Engineer: The binder covers a helical face and an adjoining strand edge on its target, a short-chain dehydrogenase.

Target sequence: MGQTGVGFPTLTHYSASKGGIVGMTETLALELAPYNIRVNAISPGAIETPMINSLKADSKTMEGILARIPLHRVGKPEEVSNLVLFLASDASSYMTGSTVVIDGGWLAT

Starting minibinder: PSEEEVERRFREALRGVIDDEEGERVLRELVRLYREAYRSRDEEEVLRKEAEILRLMARLAKRKGVKRGVPIFVAKRGNIIVLTFQ

Structure prediction before any mutation:
């Protein structure tokens, strides 16, 4: 079997679809580290956009979204931008190959 | 997205880096790869082309001495990839 931990049909499909960006990030991080290039990814959850703002007018839809988010709000664009700046700076100098979720706790549920 | 919009996104990500004919040639290749990945229905092909985009950006930016992060939206996923040059 040339497949690593993905030998289970359901787990294989789930891991491949969820892990595509994760795996690419890890692979590129390893490839580019000798050149002093770090590679990290951000996986945002529900972030405030014009689309989300139109949903705020529909309070039942917004309640459904917020009920699934432990922090009970959508994220702000600047919160994602702050994470980009952190990953671009020396404050994250020991990070490479990571995918960082910023989703108000959604995936922990 | 249009070819012009894709080119604009890459120029913004590589602001200050595209300054000669070689840079312009790399930019055209980046645009081509992005559009091919965007149109593809083959997940493995999409990932291969996205990885090649990131490799080309990394090599060009490194050659030009970039010392900042370069955030990149991948073609179909909404994720942001940050290449950080040290």
């Amino acid at each position: 079997m040339g497949q690593t931990g993905v030998g289970f049909p359901t787990l294989t499909h789930y891991s491949a679809s969820k892990g595509g960006i994760v795996g690419m990030t890890e692979t590129l991080a390893l490839e580019l580290a000798p050149y002093n290039i770090r590679v990290n990814a951000i996986s945002p959850g529900a972030i405030e956009t014009p689309m989300i703002n139109s949903l705020k007018a529909d309070s039942k839809t917004m309640e459904g979204i917020l009920a699934r988010i432990p922090l009970h709000r959508v994220g702000k664009p600047e919160e994602v931008s702050n994470l980009v700046l952190f990953l671009a700076s020396d404050a994250s100098s020991y990070m490479t190959g990571s995918t960082v979720v910023i989703d108000g706790g959604w995936l922990a549920t | 997205p249009s070819e012009e919009e894709v080119e604009r996104r890459f120029r913004e990500a590589l602001r200050g880096v595209i300054d000669d004919e070689e840079g312009e040639r790399v930019l055209r290749e980046l645009v081509r790869l992005y559009r091919e990945a965007y149109r593809s229905r083959d997940e493995e092909e999409v990932l291969r082309k996205e990885a090649e985009i990131l490799r080309l950006m990394a090599r060009l930016a490194k050659r030009k001495g970039v010392k900042r992060g370069v955030p990149i939206f991948v073609a179909k996923r909404g994720n942001i990839i940050v290449l950080t040059f040290q």

How do they meet?

Analyst: The binder's third helix lies against the target's Gly20, Met24, Leu28 and Leu32, while its second strand pairs with the target's backbone from Asn36 to Ile42. All structures and binding effects here are computed, not measured.

Engineer: What is the expected outcome of mutating the binder's valine 82 to leucine?

Analyst: Binding is likely impaired relative to the reference, our starting design. This strand position keeps its backbone bond to target Asn40 and its contact with Leu87, but trades Ala88 for Val84. The binder shifts, and its Val74 and Arg77 leave target Ile21. Leucine may be too long here.

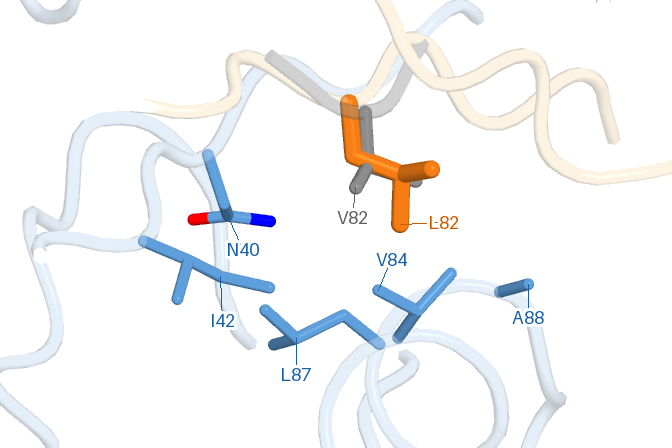
Valine 82 to leucine near target Val84, Leu87 and Ala88, with the old side chain gray, the new one orange and target residues blue. Dashes in these pictures mark polar contacts in a single prediction; the text goes by what most predictions agree on, which may be fewer bonds.

Engineer: Good or bad for binding: glutamate 50 to aspartate?

Analyst: Neither, by prediction. Both acids touch target Met24 from the third helix. The binder repositions, losing some contacts with target Ile21 and gaining others at Pro9 and Leu11, which may compensate.

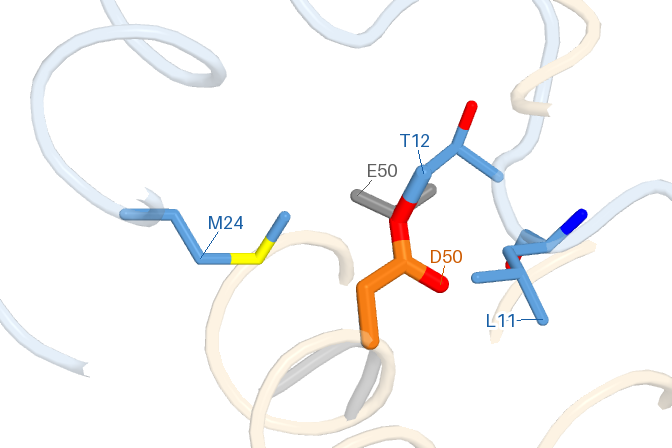
Glutamate 50 to aspartate near target Met24, with the old binder laid onto the new pose.

Engineer: Does leucine 83 to tryptophan reduce binding?

Analyst: Yes, the predicted loss is large. Leucine rests against target Val39. Tryptophan also reaches Ile37, but the binder moves, giving up contacts with target Ile21. The ring seems too bulky for this strand position.

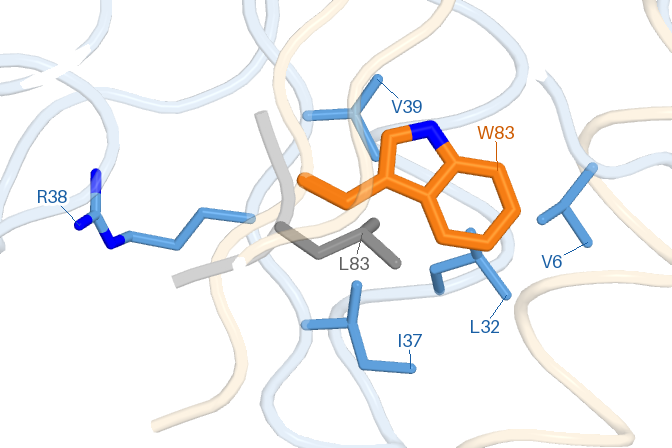
Leucine 83 to tryptophan near target Ile37 and Val39.

Engineer: Suppose we mutate alanine 51 to tryptophan. What happens to binding?

Analyst: It probably weakens. This helix position keeps target Met24 and Leu28 and adds Thr27, but the binder loses its hydrogen bond from Lys62 to target Tyr35 and its contact from Ile81 to target Ala41. A small side chain presumably lets the helix sit closer.

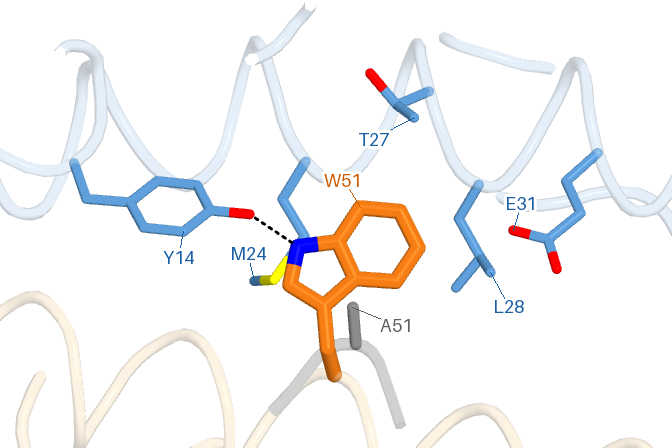
Alanine 51 to tryptophan near target Met24, Thr27 and Leu28.

Engineer: What is the expected outcome of alanine 75 to proline?

Analyst: Binding is likely improved, and this design becomes the reference. Neither residue touches the target consistently, so contacts don't explain the gain. Proline might stiffen this binder loop.

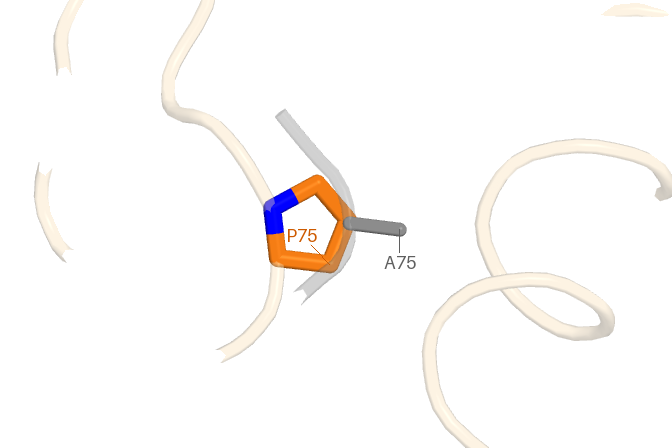
Alanine 75 to proline, with no target residue close enough to draw.

Engineer: Is leucine 83 to alanine good or bad for binding?

Analyst: Bad, in the prediction. Alanine loses target Val39 and only grazes Ile37 and Arg38. Binder Leu54 and Ile81 also lose their hold on target Met24 and Ala41, respectively. Alongside tryptophan's result, this suggests the site needs a medium-sized hydrophobic side chain.

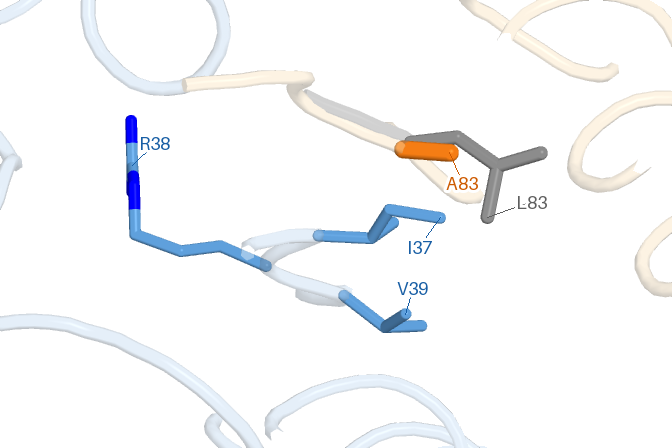
Leucine 83 to alanine near target Ile37, Arg38 and Val39.

Engineer: Does arginine 77 to isoleucine reduce binding?

Analyst: Yes, it is predicted to. The loop residue keeps target Ser17 and Ile21 and adds Tyr14, but binder Asn79 loses its hydrogen bond to the backbone of target Ile42. That loss may outweigh the extra packing.

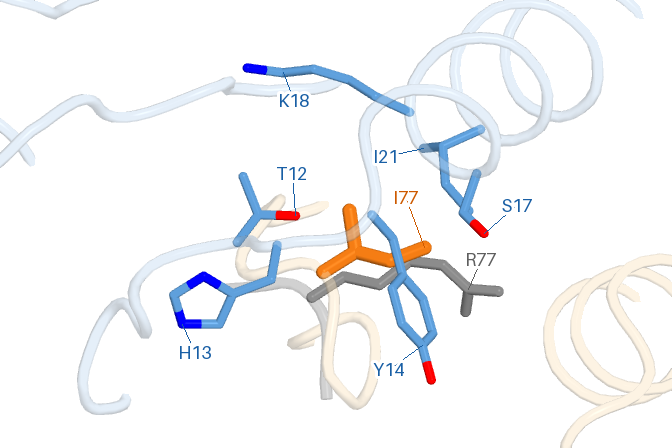
Arginine 77 to isoleucine near target Tyr14, Ser17 and Ile21.

Engineer: Suppose glutamine 86 to aspartate is introduced. What happens?

Analyst: Probably little change in binding. The binder's last residue keeps its backbone bond to target Asn36. Aspartate forms a salt bridge with target Arg38 but also sits near the negative Asp90, so attraction and repulsion may cancel.

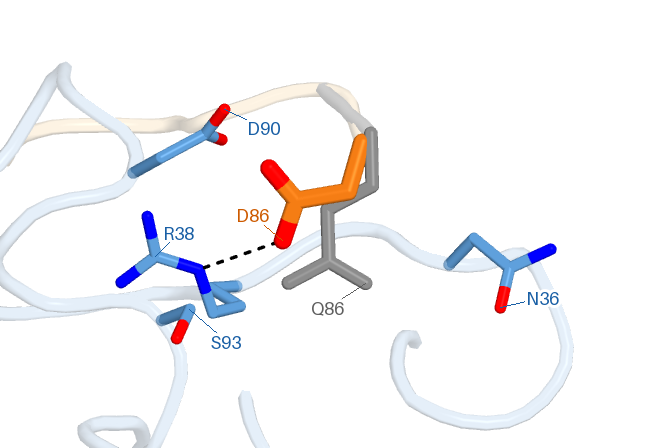
Glutamine 86 to aspartate near target Asn36, Arg38 and Asp90.

Engineer: What should we expect from valine 82 to arginine?

Analyst: Binding is likely severely impaired. Valine nestles against target Leu87 and Ala88, whereas with arginine no reliable bound arrangement emerges. A long, charged side chain is presumably hard to bury in that hydrophobic patch.

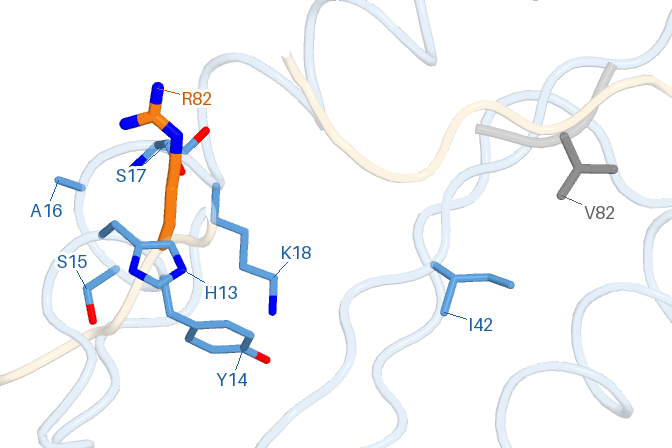
Valine 82 to arginine, with the variant laid onto the earlier design's pose and target His13 through Lys18 and Ile42 drawn.

Engineer: Good or bad for binding: leucine 54 to asparagine?

Analyst: Very bad, as modelled. Leucine spans target Met24 and Leu28 from the third helix, while asparagine retains only Leu28. Binder Ile81 picks up Met24, but that apparently cannot make up for a polar amide in a greasy site.

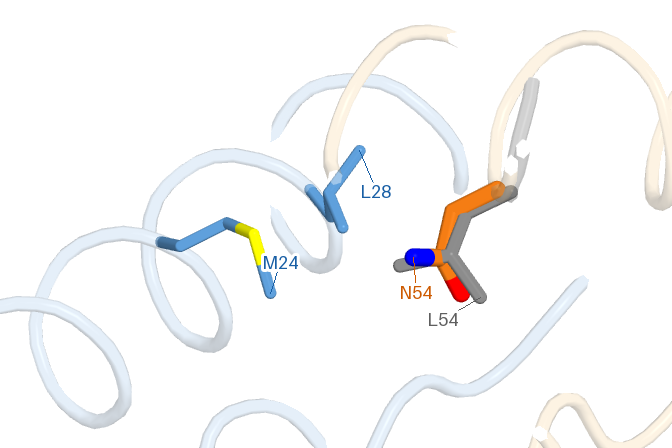
Leucine 54 to asparagine near target Met24 and Leu28.

Engineer: Does tyrosine 38 to proline in the binder reduce binding?

Analyst: Yes, a reduction is expected. Neither residue has a lasting contact with the target, so the cause may be indirect. Proline lacks a backbone hydrogen-bond donor and could distort the binder's second helix, where it sits.

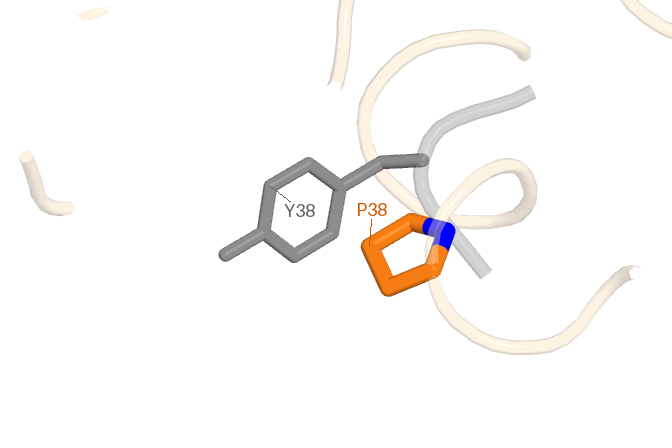
Tyrosine 38 to proline, with the old binder laid onto the new pose and no target residue close enough to draw.

Engineer: Suppose we mutate alanine 58 to lysine. How does binding respond?

Analyst: It probably weakens sharply. Alanine just brushes target Leu32 and Ile37. Lysine presses against Leu32, but binder Arg55, a helical turn away, loses its contact with target Leu28 and its salt bridge with Glu31. The longer, charged side chain may wedge the helices apart.

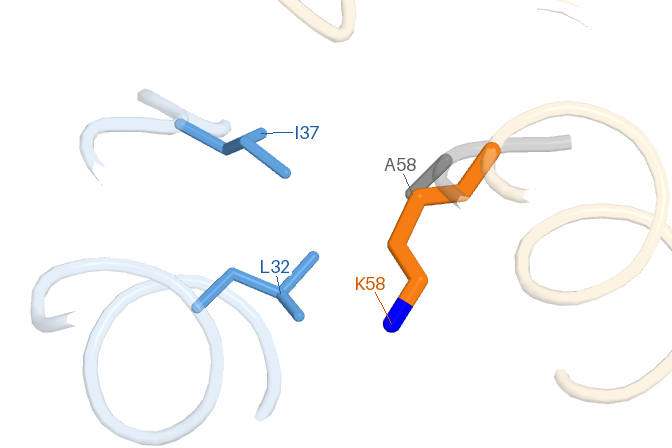
Alanine 58 to lysine near target Leu32 and Ile37.

Engineer: What is the expected outcome of glutamine 86 to methionine?

Analyst: Binding is likely comparable to the reference. Methionine keeps the backbone bond to target Asn36 and the contacts with Asn36 and Arg38, while a few contacts elsewhere come and go. As with aspartate, the backbone appears to matter more than the side chain.

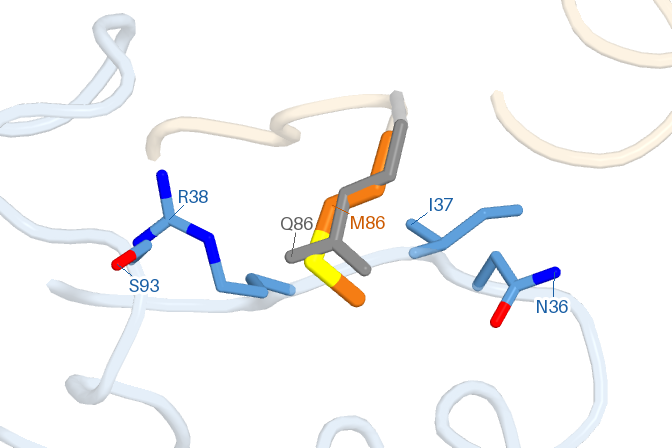
Glutamine 86 to methionine near target Asn36 and Arg38.

Engineer: Is glutamate 29 to arginine good or bad for binding?

Analyst: Good, by prediction, so it joins Pro75 in the reference. This position in the binder's second helix makes no regular contact with the target before or after. The charge reversal might act through the binder's fold or overall charge, but contacts give no explanation.

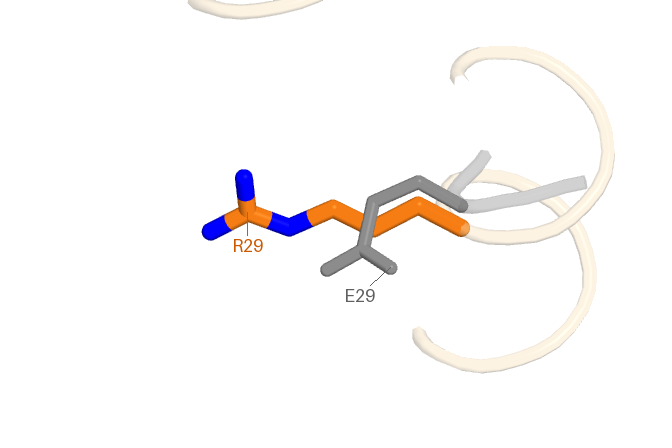
Glutamate 29 to arginine, with no target residue close enough to draw.

Engineer: Does leucine 47 to methionine reduce binding?

Analyst: No, predicted binding holds, and the reference keeps leucine. Both cover target Gly20 from the third helix, and methionine also reaches Met24. Glycine's lack of a side chain plausibly leaves room for either.

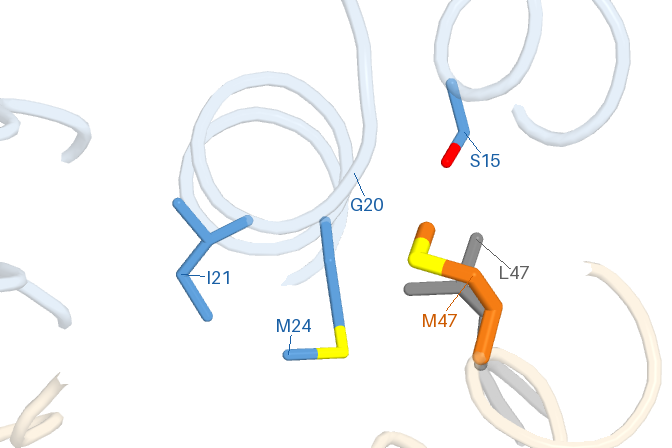
Leucine 47 to methionine near target Gly20 and Met24.

Engineer: Suppose valine 74 to leucine is introduced. What happens to binding?

Analyst: It likely improves, and the mutation is kept. Both loop residues touch target Ile21. With no new partner, the reason is uncertain, though the longer leucine may fit that hydrophobic side chain more snugly.

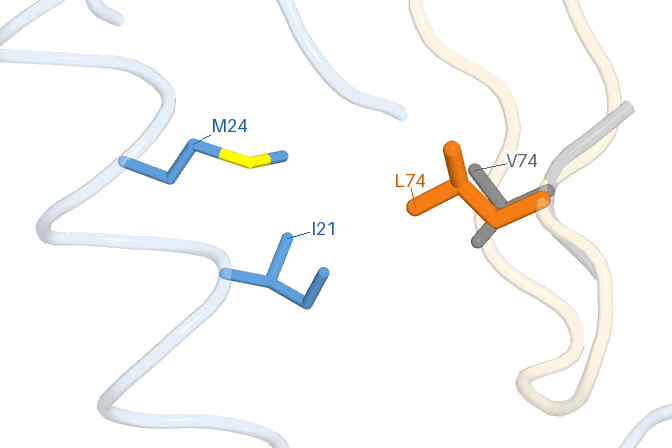
Valine 74 to leucine near target Ile21 and Met24.

Engineer: Which design comes out best overall?

Analyst: The one combining glutamate 29 to arginine, valine 74 to leucine and alanine 75 to proline. It is predicted to bind far better than the start, with a confidently modelled interface.

Final sequence: PSEEEVERRFREALRGVIDDEEGERVLRRLVRLYREAYRSRDEEEVLRKEAEILRLMARLAKRKGVKRGVPIFLPKRGNIIVLTFQ

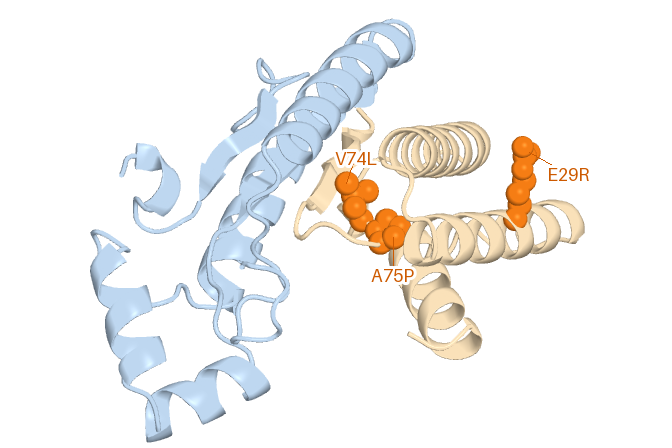
The whole final complex, with the target pale blue, the binder pale orange and side chains that differ from the start as orange spheres.

Engineer: What does this target want from a binder?

Analyst: The predictions favor a strand whose backbone pairs with target Asn36, Arg38, Asn40 and Ile42. It should carry a compact valine at binder position 82, facing target Leu87 and Ala88, and a medium-sized leucine at 83, facing Val39. Position 86 is tolerant.

On the binder's helix, they favor hydrophobic Leu54 against target Met24 and Leu28, small alanines at 51 and 58, and an undisturbed salt bridge from Arg55 to target Glu31. Around target Ile21, they favor the binder's Leu74 and Arg77, with Pro75 in the same loop and Arg29 away from the interface.

They argue against extra bulk at binder positions 51, 58, 82 and 83, shrinking 83, polar or charged side chains at 54 and 82, and proline at 38.